Minibinder edits against a winged helix family transcriptional regulator

The target was a winged helix family transcriptional regulator from Enterobacterales.

Target sequence: MSYGGYMDNKLHGFLIGSDIQVDINNKRLIRVSSGNSDKILNFSAVVLKDIVMKLLIYILTNARDDVVSKEEILKNVWDDNNLSSSNQRLWQVVNELKEKLSLIGISPDFIVNQRGKGYKVNHSYITPLYYKESNYV

Starting binder: EEEEEEEEEMREIIRAARSVLIELLSELSEDNPPKDSNKAHTPKIDISKSPTEILESIKEFAQEIVNN

Backbone model:
């Protein structure tokens, strides 16, 4: 029995803080927040490429309490998905992820590179979101 | 009190709006895979309007996202 994040368990996203939802199925980051007036909502949406979303899901799942190594990331995000991997490609995708996070209002420091060890998340409020299956029958 | 009730009501409106947007994106994206973009789409939506007007605004935003 595998653990965490499979479609059978209906993982559909993450909530980061109270404002931002990672929407796995639609490959987007979505933020809804109060504007300067209590009568205005600010919406933001940013699209992620497949590989960027896979990286984000892996990090949010595995790097909240622990550092995940570059080798683990390359294996689980690239190699196990039949993609060519390299440290340069990882670095490029991490930078793209940080740019997308910045566009939705998340600091680049959200993802911390611990040199010689790997990556971790620097944020306390990450909640996995699961569907109930009642409406899919 | 009124201030606490208004904050809870606002949080509920935010959750509902986000849920509606995500559901609309799921429906629209089935035939229109997302295109890569370095733009954030940042509309402002006035929730003092009627529920129908608010829903139409969210729908327009969802459509804009899918078409970009």
């Amino acid at each position: 029995m595998s653990y965490g994040g499979y479609m059978d368990n209906k993982l559909h996203g993450f909530l980061i803080g109270s404002d931002i939802q990672v929407d796995i199925n639609n490959k987007r980051l979505i933020r809804v927040s109060s504007g300067n007036s209590d009568k205005i909502l600010n919406f933001s949406a940013v699209v992620l490429k497949d590989i960027v979303m896979k990286l984000l899901i892996y990090i949010l799942t595995n790097a909240r309490d622990d550092v995940v190594s570059k080798e683990e990331i390359l294996k689980n995000v690239w190699d196990d998905n039949n993609l060519s991997s390299s440290n340069q490609r990882l670095w490029q995708v991490v930078n793209e992820l940080k740019e997308k996070l910045s566009l939705i209002g998340i600091s680049p420091d959200f993802i911390v590179n611990q040199r010689g060890k790997g990556y971790k998340v620097n944020h306390s409020y990450i909640t996995p979101l699961y569907y109930k299956e009642s409406n899919y029958v | 009190e009124e201030e606490e009730e208004e904050e809870e009501e606002m949080r509920e409106i935010i959750r509902a709006a986000r849920s509606v947007l995500i559901e609309l994106l799921s429906e629209l994206s089935e035939d229109n895979p997302p295109k890569d973009s370095n733009k954030a789409h940042t509309p402002k939506i006035d929730i003092s309007k009627s529920p129908t007007e608010i829903l139409e605004s969210i729908k327009e935003f969802a459509q804009e996202i899918v078409n970009n």

All structures and binding outcomes below were computed, not measured.

1. A17L+L25I+I65V edited the binder's helices, where A17 touched target F43, L25 touched target R28, and I65 touched target R28 and A45. After these edits, the binder was predicted to bind tighter, and it became the template, the design on which edits were tried. Those contacts remained, and I25 also reached target N26. Leucine may have filled the space beside target F43 better, but no edit was isolated.

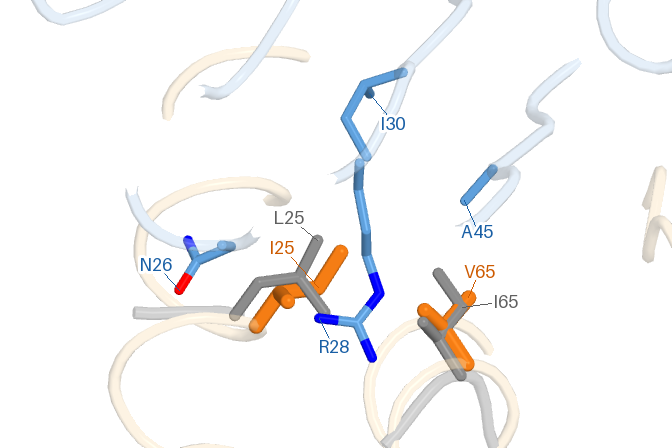
L25I+I65V near target N26, R28 and A45, with old side chains gray, new ones orange and target residues blue. Here and below, any dashes link polar atoms that lie close in one sampled model; some don't hold up in repeat predictions, and the text doesn't count them.

2. F61M replaced a second-helix ring that lay against target F43 and S44. Relative to the template, the predicted interaction was far weaker, and the edit was dropped. No reliable bound structure emerged, suggesting that flexible methionine could not replace the ring's flat packing surface.

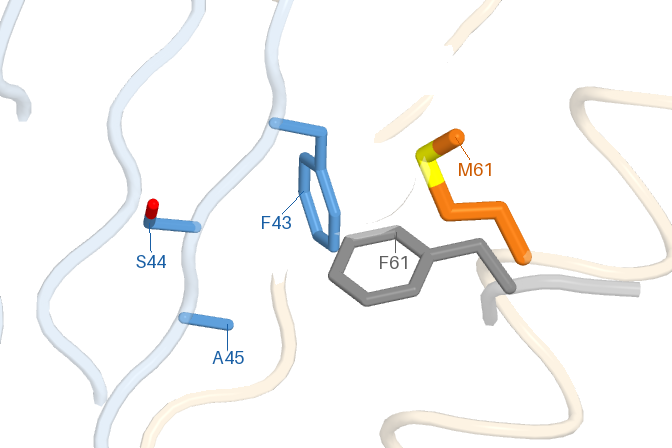
F61M near target F43, S44 and A45.

3. R18K+D36S+K44M edited three charged residues. R18 hydrogen-bonded to target S18 and Q21, D36 formed salt bridges with target K49 and K100, and K44 hydrogen-bonded to target N42. The prediction was a large loss in affinity, so the template stayed. The binder could not be placed with confidence. Lysine may have failed to reproduce arginine's hydrogen bonds, though any of the edits could have contributed.

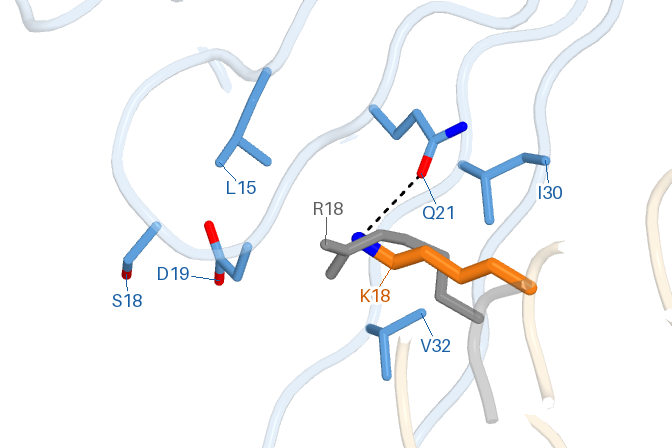
R18K near target S18, Q21, I30 and V32.

4. I45M+F61S changed two residues touching target F43; I45, on the binder's strand, also paired with the backbone of target L41. The modelled variant seemed to bind far less strongly than the template and was discarded. Its position was uncertain, and losing the ring at 61 may have sufficed, as in trial 2.

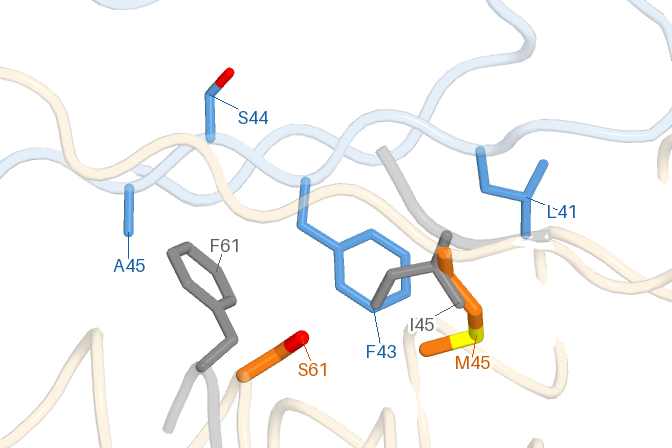
I45M+F61S near target L41, F43 and S44.

5. K44E reversed the charge of a strand residue that touched target I40 and hydrogen-bonded to target N42. Afterward, the binder was expected to bind about as before, and the template stayed. Glutamate kept the packing but lost the hydrogen bond, so neither that bond nor the positive charge appeared essential.

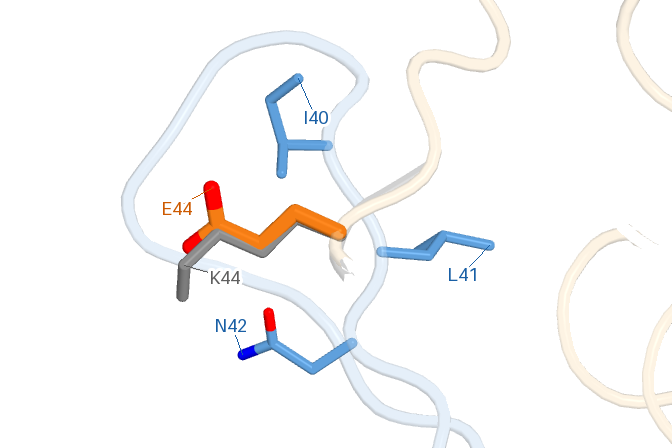
K44E near target I40 and N42.

6. S37L+T42Y+S48Q+F61W enlarged four residues. S37 made a backbone hydrogen bond with target K100, T42 touched target S44, S48 touched target K39, and F61 touched target F43 and S44. The computed interaction was far weaker than the template's, and the edits were dropped. No dependable complex was obtained; the larger rings might have crowded the region around target S44.

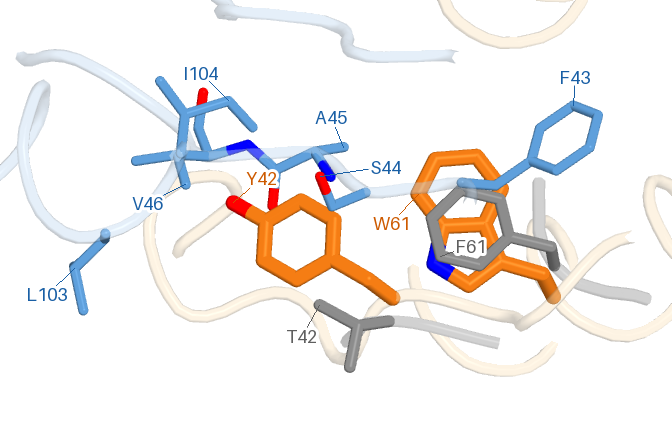
T42Y+F61W, overlaid on the template's pose, near target F43, S44 and A45.

7. S29Q lengthened a first-helix residue that only grazed target N26 and R28. The prediction was a gain in affinity, and this variant became the template. Glutamine hydrogen-bonded to target R28 and the backbone of target N26, probably because its amide spanned a gap too wide for serine. Binder I22 also gained a backbone hydrogen bond with target N26.

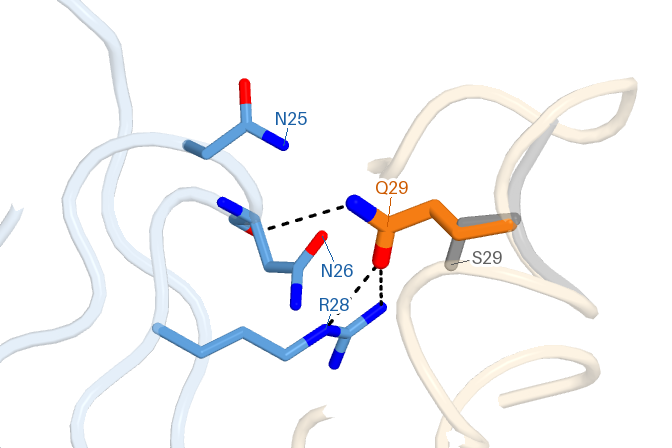
S29Q near target N26 and R28.

8. I14F+Q29M+K35S+I47N edited that glutamine and three other residues. I14 touched target V32 and L41, K35 brushed target V47, and I47 lay against target K39 and L41. The modelled variant seemed to bind far less strongly than the template and was set aside. It had no clear placement. Lost hydrogen bonds at 29 or disturbed hydrophobic packing around target L41 were plausible causes.

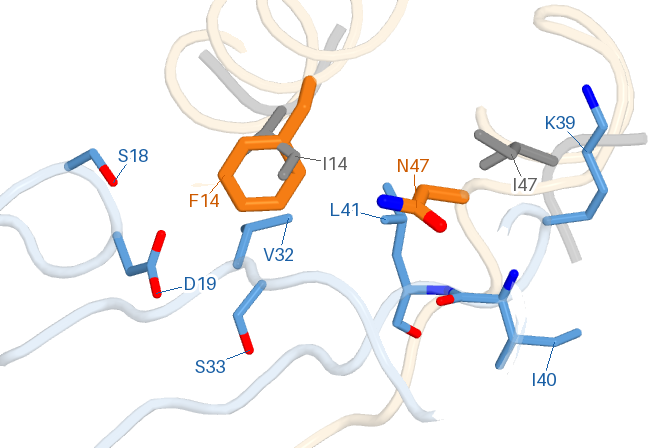
I14F+I47N, overlaid on the template's pose, near target V32, K39 and L41.

9. I22T+D36E+I45Q changed I22, which touched target Q21 and I30; D36, which paired with target K49 and K100; and I45, which touched target F43. After these edits, the binder was predicted to bind far more loosely, and the template stayed. The binding geometry was unresolved, but making two hydrophobic contacts polar was a likely cost.

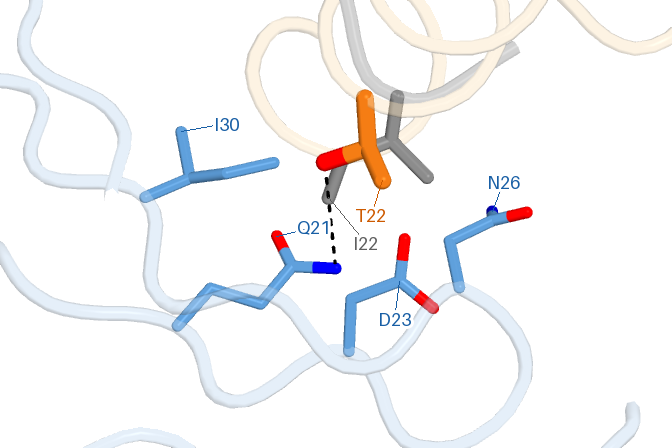
I22T near target Q21, D23, N26 and I30.

10. A40L+H41F+I47V+I58V altered A40 and H41, which skimmed the target strand around A45, along with I47, against target K39 and L41, and I58, against target F43. Relative to the template, the predicted interaction was stronger, and all four edits were carried forward. Both valines kept their contacts, L40 and F41 still touched only lightly, and binder N38 now met target L103. These small changes did not clearly explain the gain.

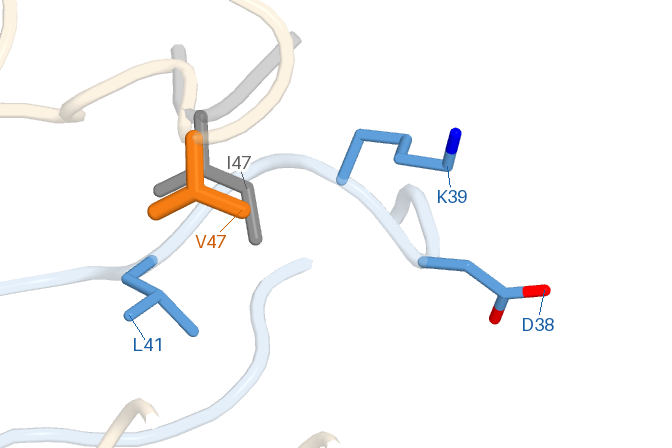
I47V near target D38, K39 and L41.

11. L40N+I45L changed L40, loosely touching target V46 and L103, and I45, resting on target F43. The prediction was a large loss in affinity, and neither edit was kept. N40 hydrogen-bonded to the backbone of target L103, and L45 retained its contacts. Elsewhere, binder I22 and S48 lost contact with target D23 and K39, respectively. Leucine's lower preference for strands may have mattered, but the contacts hardly explained so large a loss.

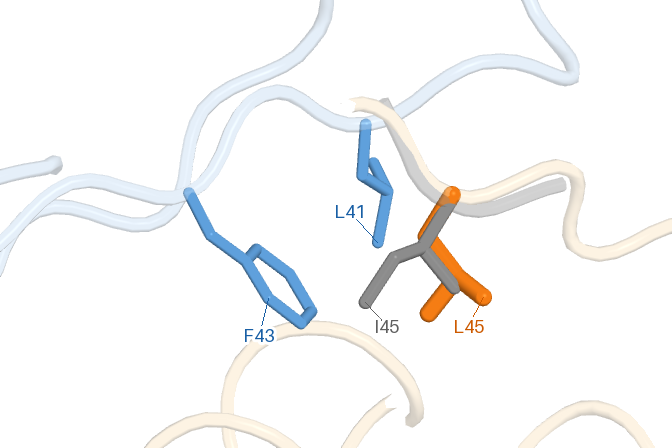
I45L near target L41 and F43.

12. R15I+P43T edited R15, which had no lasting target contact, and P43, which packed against target F43 and paired with its backbone. The modelled variant seemed to bind more strongly than the template and replaced it. T43 kept proline's contacts, I15 still had no steady partner, and binder F41 gained a backbone hydrogen bond with target A45. Threonine suits strands better than proline and may have improved the pairing, although it was not tested alone.

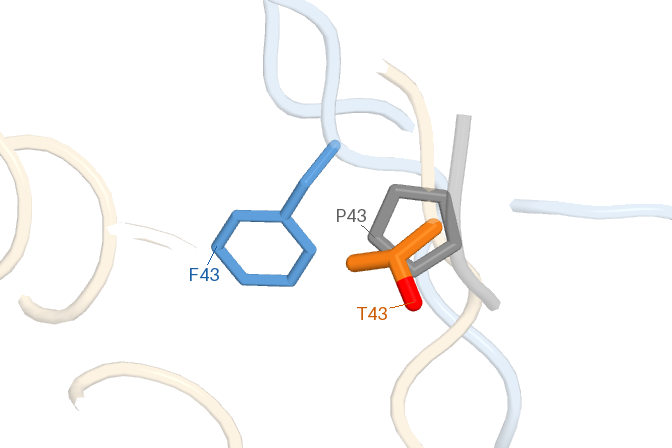
P43T beside target F43.

13. T42V replaced a threonine that hydrogen-bonded to target S44 and the backbone of target F43. Afterward, the binder was expected to bind much as before, so the template stayed. Valine only grazed those residues, suggesting that the hydroxyl's bonds brought little net benefit.

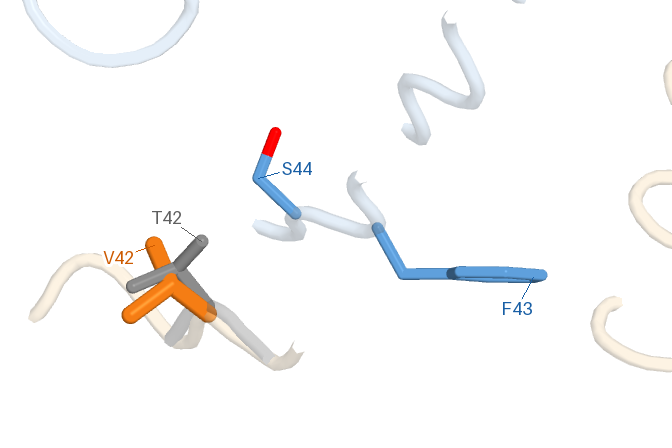
T42V near target F43 and S44.

14. K44E+F61I changed K44, in contact with target I40 and N42, and F61, which spanned target F43, S44 and A45. Relative to the template, the computed interaction was weaker, and the edits were dropped. E44 touched only target I40, and I61 only target F43, with which binder L17 and V58 lost contact. Because K44E had been neutral on an earlier template, losing the ring was the likelier cause.

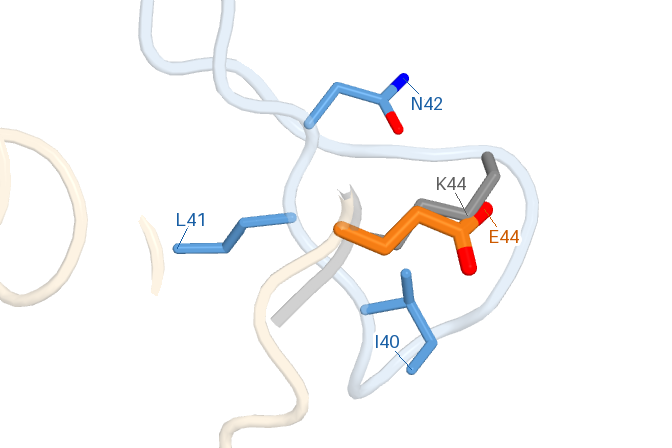
K44E near target I40, L41 and N42.

15. P34I replaced a loop proline that lightly touched target N26, R28 and V47. The prediction was no real difference in affinity, and proline stayed. Isoleucine packed against target N26 and K27, but binder R18 and I22 lost some contacts, perhaps cancelling the benefit.

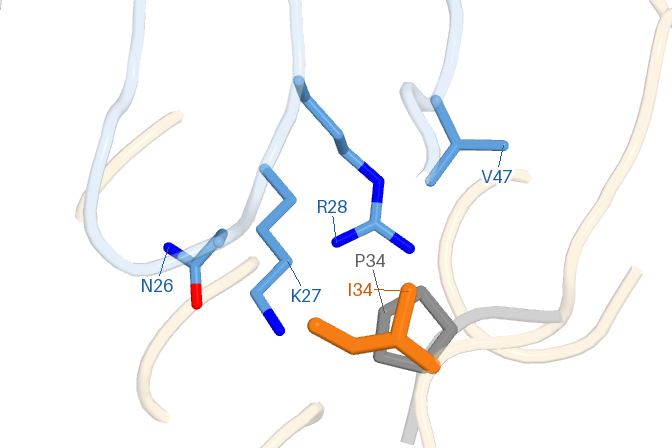
P34I near target N26, K27, R28 and V47.

16. D36E lengthened a loop residue that formed a salt bridge with target K49 and sat near the like-charged target E96. The modelled variant seemed to bind about as strongly as the template and was not kept. Glutamate still touched target K49 but lost both the bridge and the nearby repulsion, possibly an even trade.

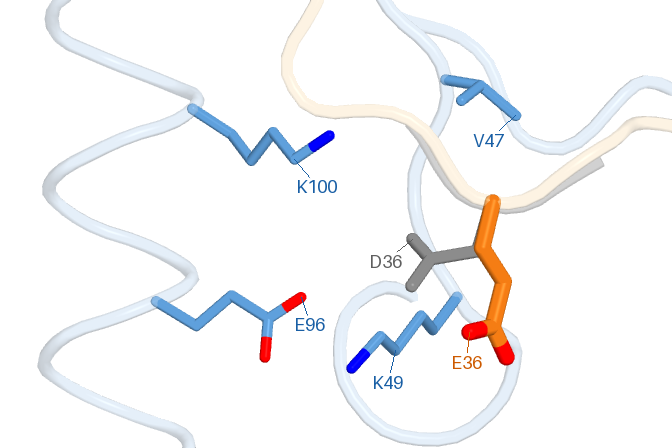
D36E near target K49, E96 and K100.

17. D36E+S37T again edited the partner of target K49, together with S37, which made a backbone hydrogen bond with target K100. After these edits, the binder was predicted to bind about as before, and the template stayed. E36 again lost the salt bridge, while T37 kept the backbone bond, which probably depended little on the added methyl group.

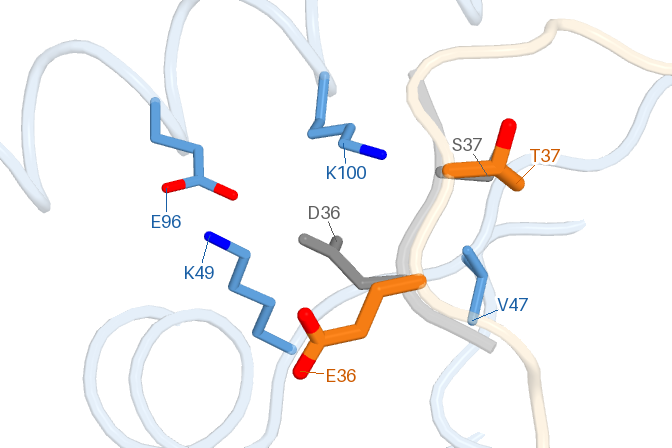
D36E+S37T near target K49, E96 and K100.

18. L21Y+K44N+V58A changed L21, against target I30; K44, against target I40 and N42; and V58, against target F43. Relative to the template, the predicted interaction was far weaker, and the edits were dropped. Y21 also reached target F43 and N44 kept lysine's contacts, but A58 lost its hold on the target, and binder R18 lost contact with target S18 and I30. Tyrosine may have displaced the first helix, or alanine may have left a cavity.

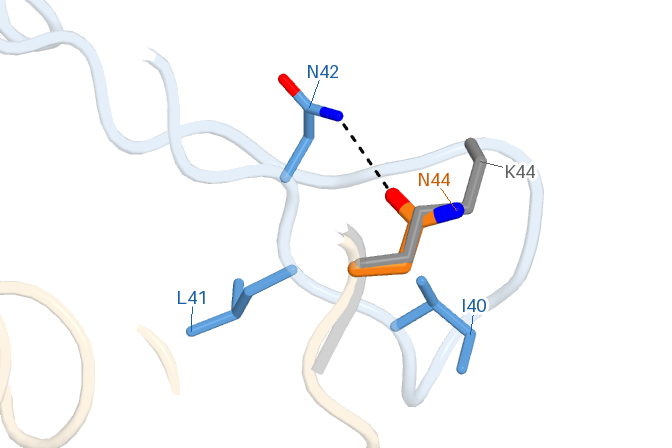
K44N near target I40, L41 and N42.

The best design came from trial 12 and was predicted to bind far more strongly than the starting binder. It carried R15I+A17L+L25I+S29Q+A40L+H41F+P43T+I47V+I58V+I65V.

Final binder: EEEEEEEEEMREIIIALRSVLIELISELQEDNPPKDSNKLFTTKIDVSKSPTEILESVKEFAQEVVNN

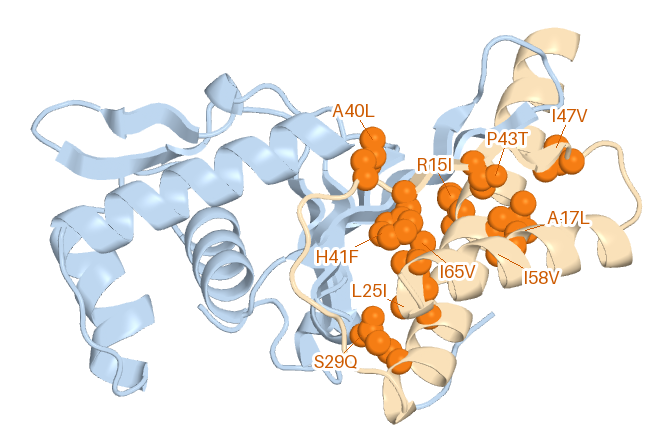
The final complex, with the target pale blue, the binder pale orange and side chains differing from the start as orange spheres.

The predictions favored a binder whose residues 41 to 47 paired with the target backbone from K39 to A45, with β-branched side chains at binder positions 43, 45 and 47. They also favored hydrophobic cover: binder L17, I45, V58 and F61 around target F43, and binder I14, L21, I22 and V47 over target I30, V32 and L41. Single edits most clearly supported phenylalanine at 61 and glutamine at 29, the latter hydrogen-bonding to target N26 and R28. Arginine at 18 supplied further hydrogen bonds, though its importance was not isolated.

Binder positions 34, 36, 37, 42 and 44 tolerated some substitution without predicted gain. The predictions argued against replacing F61 and, less certainly because edits came together, against replacing I45, making I22 or position 47 polar, adding rings at 14 or 21, or shrinking 58 to alanine.